# Nanobody substitutions against a Methylophilus DUF1795 protein

The target is a DUF1795 domain-containing protein from an unclassified Methylophilus, possibly just one domain of it.

Target sequence: MTPQITRLIYRYQGASVPPPYHRSFALTVDAERIHLIITSYDETLADVEQEPAADIMLQLTQWIQDYHLVAMPRQAIRPALSADTGAGIHSLMLYAGQQKIMDASTAKHTDSTTAILTGDVESFARQLTQCVEHYETYMHTP

Starting nanobody (VHH): QVQLVETGGGLVQPGGSLRLSCTASGFTFSSYGMTWYRQAPGKQRELVAVIGRSGSYTNYTDSVRGRFTISRDNTKNMVYLQMNSLKPEDTAVYYCNVYLNGSWGQGTQVTVSS

The predicted pose of the binder on its target:
């Protein structure tokens, strides 16, 4: 069975902390490139591209299954009284050609139609970002 | 080519039970997670349950948690959905699928009505 996913967009929005420690990133992956943008609030700290491994989209498909990443429906409900705790927010979009087949995030409070991203999201992110040169330098060095 | 055949639907009274089966072929079944979705008239297809490729991981949408159980038999290329304590709101066509696959079978109708 060939992989159907042709593009992955992964975003991490860090919790609000004082500079210089805040980090967010957007990672776009397809068969031809990996594009990483790392920011701290309004400041771009990295905007880089690299060639992926030839089997990157197959590998991503395997990791999504192995870390049990699932877009679960949110119920159409009144907003909860509790606010988000300030934890970082992960989001994942997947495409098969032009068709969006997943669009989910770990945010606790969203519009009622946004899917919730479940599973071992942080381990998936760790595995994914190991594909990206210099990621650790930009994310963890002030 | 992925082929999925759902069976076991029917008419059942509220509080009753049904067991759905899905026969899968055309791919290495044990290498992929499987899902059940459902679609009620006039509504979008929604995820019901998911099972990881080994069967050790499962998850459910909130409306069926505690009432439905997904399982699989990798020696038979089968996935199942045990549905207990059925409610009229469970009335839908039920579809199995390979996780992240875009193709659908014909589904099996479940009708919960007195």
């Amino acid at each position: 069975m060939t992989p159907q996913i042709t593009r992955l967009i992964y975003r991490y929005q860090g919790a609000s902390v004082p500079p210089p420690y805040h980090r967010s990133f957007a990672l776009t992956v397809d068969a031809e490139r990996i594009h990483l943008i790392i920011t701290s609030y309004d400041e771009t700290l990295a905007d880089v591209e690299q060639e992926p491994a030839a089997d990157i989209m197959l590998q991503l498909t395997q990791w999504i299954q192995d870390y049990h990443l699932v877009a679960m429906p949110r119920q159409a409900i009144r907003p909860a009284l509790s606010a988000d705790t300030g934890a970082g927010i992960h989001s994942l979009m997947l495409y098969a050609g032009q068709q969006k087949i997943m669009d989910a995030s770990t945010a606790k409070h969203t519009d009622s139609t946004t899917a919730i991203l479940t599973g071992d999201v942080e381990s998936f992110a760790r595995q994914l970002t190991q594909c990206v040169e210099h990621y650790e330098t930009y994310m963890h060095t002030p | 080519q992925v082929q999925l055949v759902e069976t076991g639907g029917g008419l059942v009274q509220p509080g009753g039970s049904l067991r759905l089966s899905c026969t899968a072929s055309g791919f290495t079944f044990s290498s992929y997670g499987m899902t059940w979705y459902r679609q009620a008239p006039g509504k979008q297809r929604e995820l019901v349950a998911v099972i990881g490729r080994s069967g050790s991981y499962t998850n459910y949408t909130d409306s069926v948690r505690g009432r439905f159980t997904i399982s699989r038999d990798n020696t038979k290329n089968m996935v199942y959905l045990q549905m207990n304590s059925l409610k009229p709101e469970d009335t839908a066509v039920y579809y199995c699928n390979v996780y992240l696959n875009g193709s659908w079978g014909q589904g099996t109708q479940v009708t919960v009505s007195s």

The site spans the target's N-terminus (Met1 to Ile5), a helical stretch from Thr61 to Asp66, the following segment from His68 to Gln75, and strand residues including Leu94, Ile101 and Met102. Nanobody numbering is sequential along the chain. All structures and binding outcomes here are computed, not measured.

## 1. Asn101→Ser

Asn101, in the nanobody's CDR3, only grazes target Met1 and Gln4. In silico, this variant's affinity improves over the starting design. Ser101 rests against target Pro3, perhaps because a shorter side chain fits better beside the N-terminus. This becomes the working design.

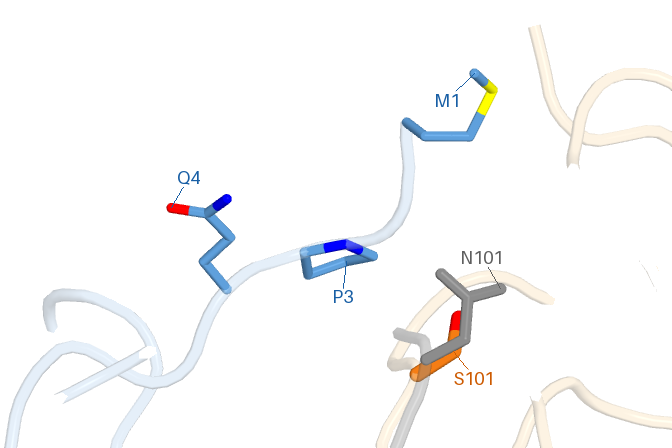
Asn101→Ser near target Met1, Pro3 and Gln4, with the old side chain gray, the new one orange and target residues blue. Dashes in these pictures mark polar contacts in a single prediction; the text follows the consensus of the predictions, so the two can differ.

## 2. Tyr32→Trp

Tyr32, in CDR1, lightly contacts target Thr2 and Gln65. With tryptophan here, predicted binding is enhanced. Trp32 lies against both residues and reaches target Thr61, so its larger ring probably bridges the N-terminus and the helix. The substitution is kept.

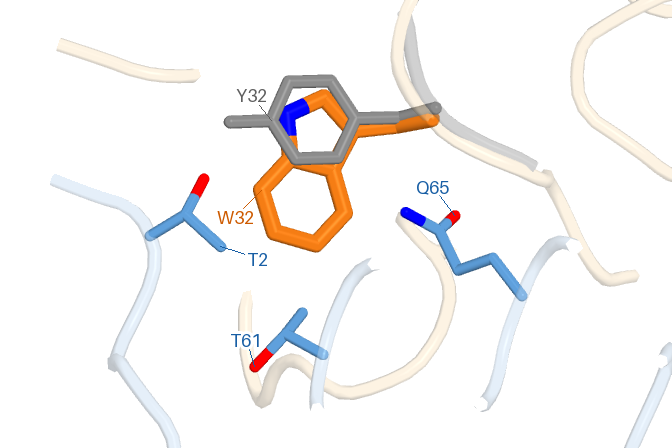
Tyr32→Trp with target Thr2, Thr61 and Gln65.

## 3. Val50→Glu/Tyr57→Glu

In CDR2, Val50 contacts target Val70, while Tyr57 covers His68 and Val70. As a result of the pair, predicted affinity decreases sharply. The nanobody cannot be placed reliably. Two carboxylates probably suit the nonpolar surface at Val70 poorly, though their effects are not separated. Neither is kept.

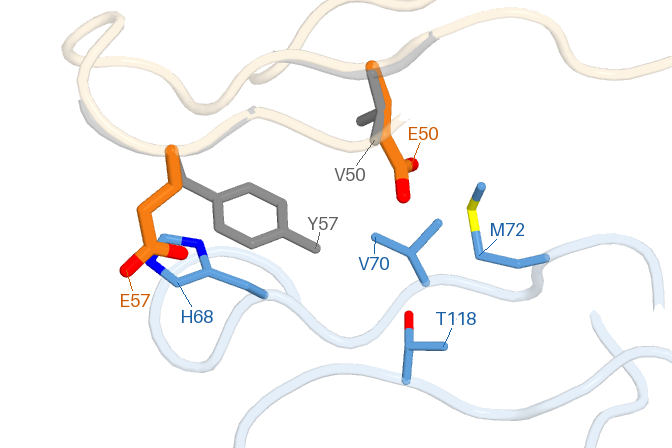
Val50→Glu/Tyr57→Glu laid onto the earlier pose, with target His68, Val70 and Met72.

## 4. Gly33→Leu/Leu100→Asn

Gly33, in CDR1, hydrogen-bonds through its backbone to target Gln65, and Leu100, in CDR3, sits against target Ile5 and Ile64. Computed affinity declines relative to the working design. Leu33 keeps the bond and leans on Gln65 and His68, and nanobody Tyr99 gains target Met102. Asn100, however, only skims target Pro3, Leu94, Ile101 and Met102. Lost hydrophobic packing is a plausible cause, but either substitution could contribute. Both are dropped.

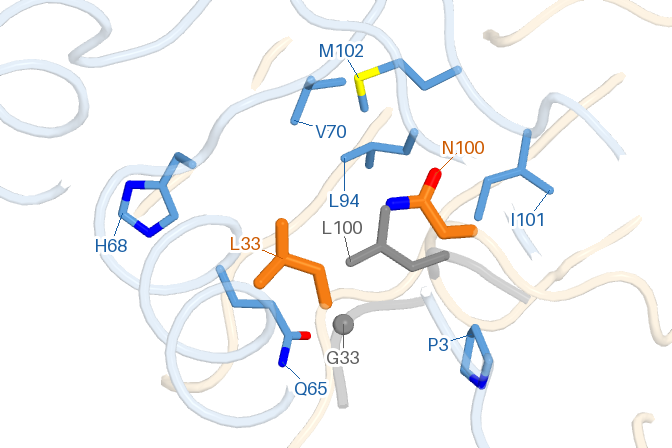
Gly33→Leu/Leu100→Asn with target Pro3, Gln65, His68, Leu94, Ile101 and Met102.

## 5. Trp32→Ser/Tyr57→Ile

Trp32 spans target Thr2, Thr61 and Gln65, and Tyr57 lies over His68 and Val70. With both replaced, modelled binding is greatly diminished. No dependable binding geometry emerges. Removing two aromatic rings likely strips away too much contact surface, and the working design stays unchanged.

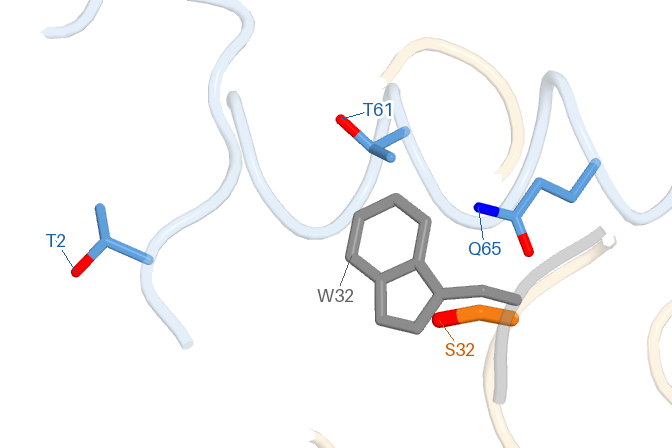
Trp32→Ser with target Thr2, Thr61 and Gln65.

## 6. Leu100→Gln

Leu100 nestles against target Ile5 and Ile64. As a result of this substitution, expected affinity falls steeply. The complex has no well-defined arrangement, suggesting that a polar amide is a poor partner for these aliphatic side chains. Leucine stays.

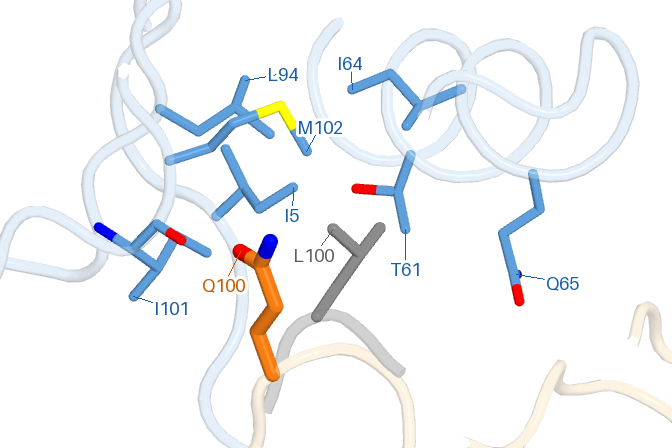
Leu100→Gln laid onto the earlier pose, with target Ile5, Ile64, Leu94, Ile101 and Met102.

## 7. Tyr99→Arg

Tyr99, in CDR3, hydrogen-bonds to the backbone of target Leu69 and contacts Val70. In silico, affinity drops far below that of the working design. The nanobody's position becomes uncertain. A flexible, charged side chain probably cannot replace a ring beside Val70, and the variant is discarded.

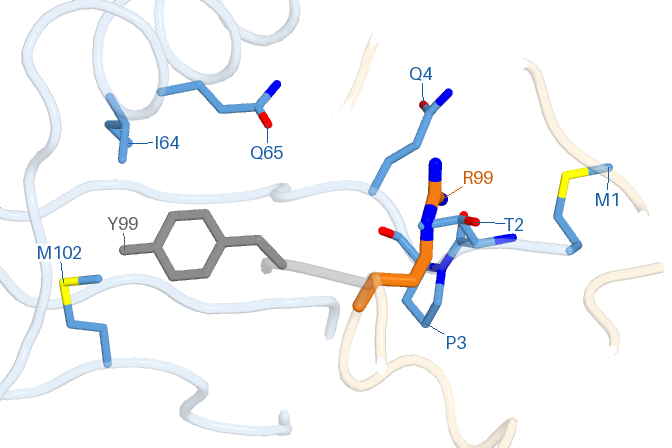
Tyr99→Arg laid onto the earlier pose, with target Ile64, Gln65, Met102 and the N-terminal residues.

## 8. Trp32→Met

Trp32 touches target Thr2, Thr61 and Gln65. With methionine in its place, predicted binding is diminished. Met32 retains only Gln65, so hydrophobicity without a broad ring seems insufficient. Tryptophan stays.

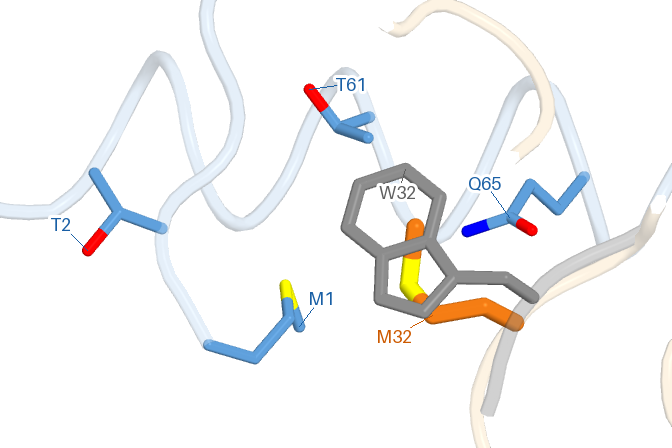
Trp32→Met with target Met1, Thr2, Thr61 and Gln65.

## 9. Gly52→Asp/Tyr99→Phe

Gly52, in CDR2, has no persistent target contact, while Tyr99 bonds to the backbone of target Leu69 and touches Val70. As a result of the pair, computed affinity increases. Asp52 lies against target His68 and hydrogen-bonds to it. Phe99 gives up the Leu69 bond but contacts Ile64 and Gln65 as well as Val70, and nanobody Ser101 again meets target Pro3. The new polar contact, the broader ring packing or both may explain the gain. Both substitutions enter the working design.

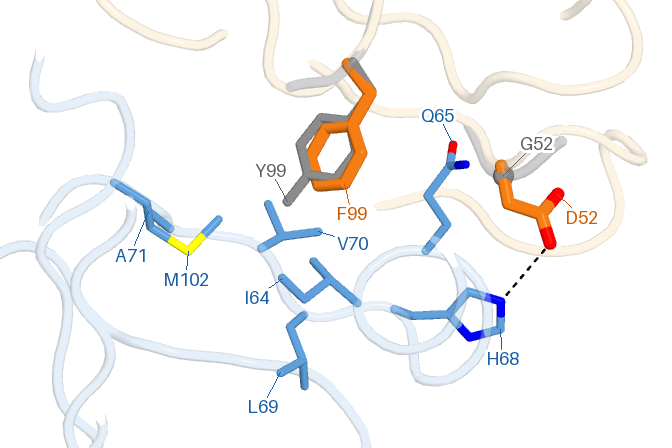
Gly52→Asp/Tyr99→Phe with target Ile64, Gln65, His68, Leu69 and Val70.

## 10. Trp32→Tyr

In the working design, Trp32 now covers target Thr2, Pro3, Thr61 and Gln65. In silico, restoring tyrosine lowers affinity. Tyr32 holds only Pro3, consistent with a single ring being too small to engage both the N-terminus and the helix firmly. The reversion is not kept.

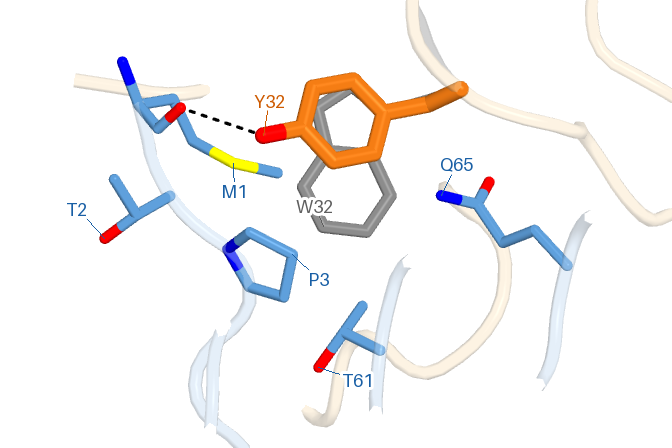
Trp32→Tyr with target Thr2, Pro3, Thr61 and Gln65.

## 11. Trp32→Ala

Trp32 links target Thr2 and Pro3 with Thr61 and Gln65. In the presence of alanine, modelled binding weakens. Ala32 merely brushes Gln65, and nanobody Ser31 loses its backbone hydrogen bond to that residue. The indole may therefore also help position CDR1, and it is retained.

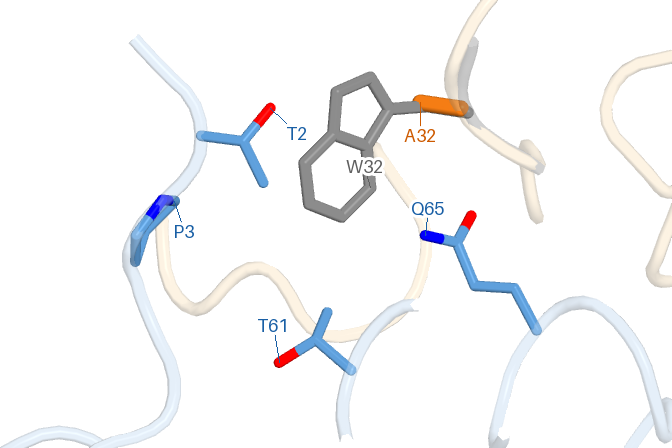
Trp32→Ala with target Thr2, Pro3, Thr61 and Gln65.

## 12. Trp32→Tyr/Phe99→Leu

Trp32 lies between the target's N-terminus and helix, and Phe99 contacts target Ile64, Gln65 and Val70. As a result of the pair, predicted affinity decreases sharply. Tyr32 reaches only Thr2 and Pro3, and Leu99 just grazes Gln65, although nanobody Leu47 gains target Pro73. The loss exceeds that with Trp32→Tyr alone, suggesting that position 99 needs a ring as well as nonpolar character. Neither is kept.

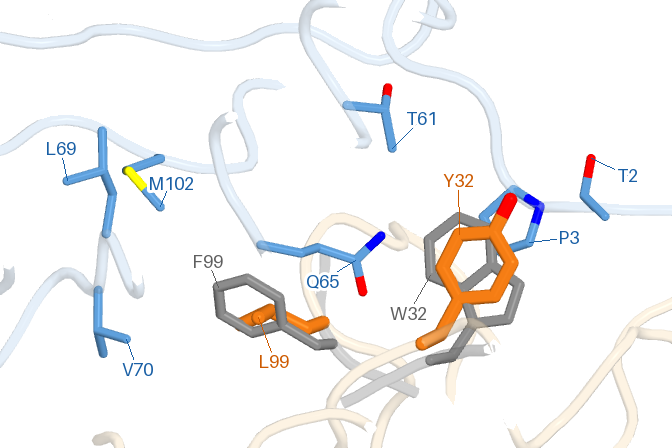
Trp32→Tyr/Phe99→Leu with target Thr2, Pro3, Thr61, Gln65 and Val70.

## 13. Phe27→Arg/Asn59→Phe

Phe27, in CDR1, touches target Thr2, and Asn59, in CDR2, touches target Met72. Computed affinity declines far below that of the working design. No convincing complex is obtained, leaving the cause unclear. Arg27 might disturb CDR1, or Phe59 might crowd Met72. Both are dropped.

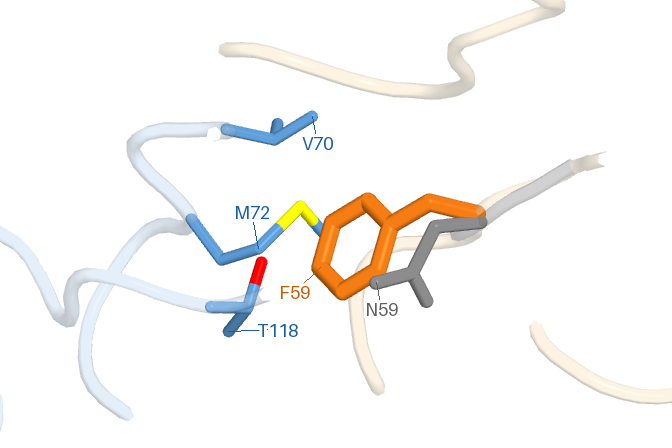
Asn59→Phe laid onto the earlier pose, with target Val70, Met72 and Thr118.

## 14. Arg53→Ser

Arg53, in CDR2, forms a salt bridge with target Asp66. With serine here, predicted binding is diminished. Ser53 has no lasting target contact. Nanobody Leu47 and Asp62 pick up target Pro73 and Gln75, respectively, but this apparently does not offset the missing charge pair. Arginine stays.

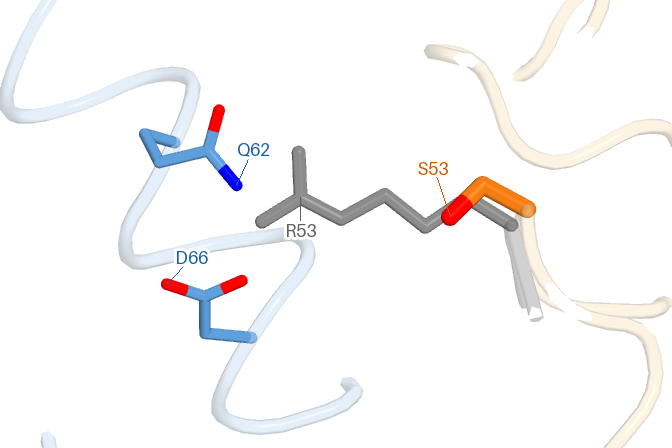
Arg53→Ser with target Gln62 and Asp66.

## 15. Leu100→Val

Leu100 sits among target Ile5, Ile64 and Ile101. As a result of this substitution, expected affinity falls steeply. Val100 contacts Pro3, Ile5 and Ile101 but misses Ile64. Nanobody Phe99 also loses target Val70, and Ser31 loses its bond to Gln65, while Leu47 gains Pro73. The shorter, β-branched side chain may shift the whole interface. Leucine is retained.

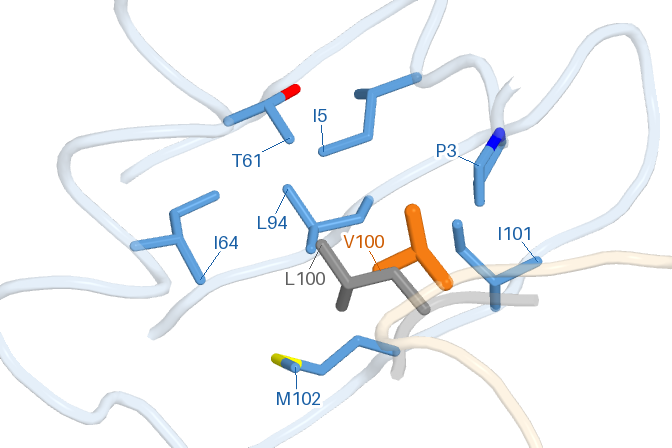
Leu100→Val with target Pro3, Ile5, Ile64 and Ile101.

## 16. Val50→Thr/Asn59→Phe

Val50 rests on target Val70, and Asn59 on target Met72. In silico, affinity is far lower than for the working design. The binding mode is unresolved. Phe59 also appears in variant 13, which makes its bulk a suspect, but a hydroxyl beside Val70 could be unfavorable too. Neither is kept.

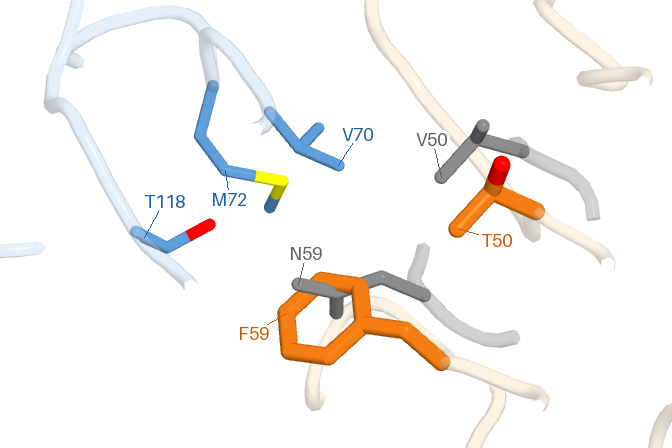
Val50→Thr/Asn59→Phe laid onto the earlier pose, with target Val70, Met72 and Thr118.

## The resulting design

The best design is variant 9, carrying Tyr32→Trp/Gly52→Asp/Tyr99→Phe/Asn101→Ser. Its predicted binding is far better than that of the starting nanobody, and its interface is modelled with confidence.

Final sequence: QVQLVETGGGLVQPGGSLRLSCTASGFTFSSWGMTWYRQAPGKQRELVAVIDRSGSYTNYTDSVRGRFTISRDNTKNMVYLQMNSLKPEDTAVYYCNVFLSGSWGQGTQVTVSS

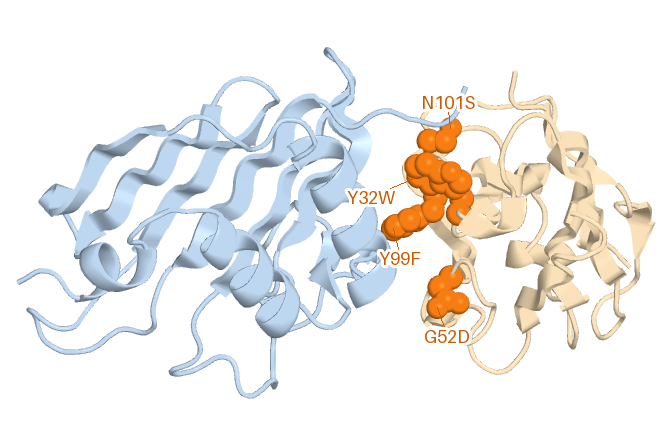
The final complex, with the target pale blue, the nanobody pale orange and side chains that differ from the start as orange spheres.

## What this target wants from a binder

The predictions favor a hydrophobic CDR3 beside a large CDR1 ring. Leucine at nanobody position 100 fits among target Ile5, Ile64 and Ile101, and an aromatic residue at 99 covers Val70. Tryptophan at 32 joins the target's N-terminus to Thr61 and Gln65, while the small Ser101 suits Pro3.

Polar contacts complete the modelled interface. Nanobody Arg53 pairs with target Asp66, the backbones of residues 31 and 33 bond to Gln65, and Asp52 bonds to His68, though its benefit is seen only together with Phe99.

The predictions disfavor smaller side chains at 32, arginine or leucine at 99, glutamine or valine at 100, and loss of the charge at 53. Nanobody Phe27, Val50, Tyr57 and Asn59 are changed only in paired substitutions, all with large predicted losses, so retaining them is the cautious choice even though their individual contributions are unknown.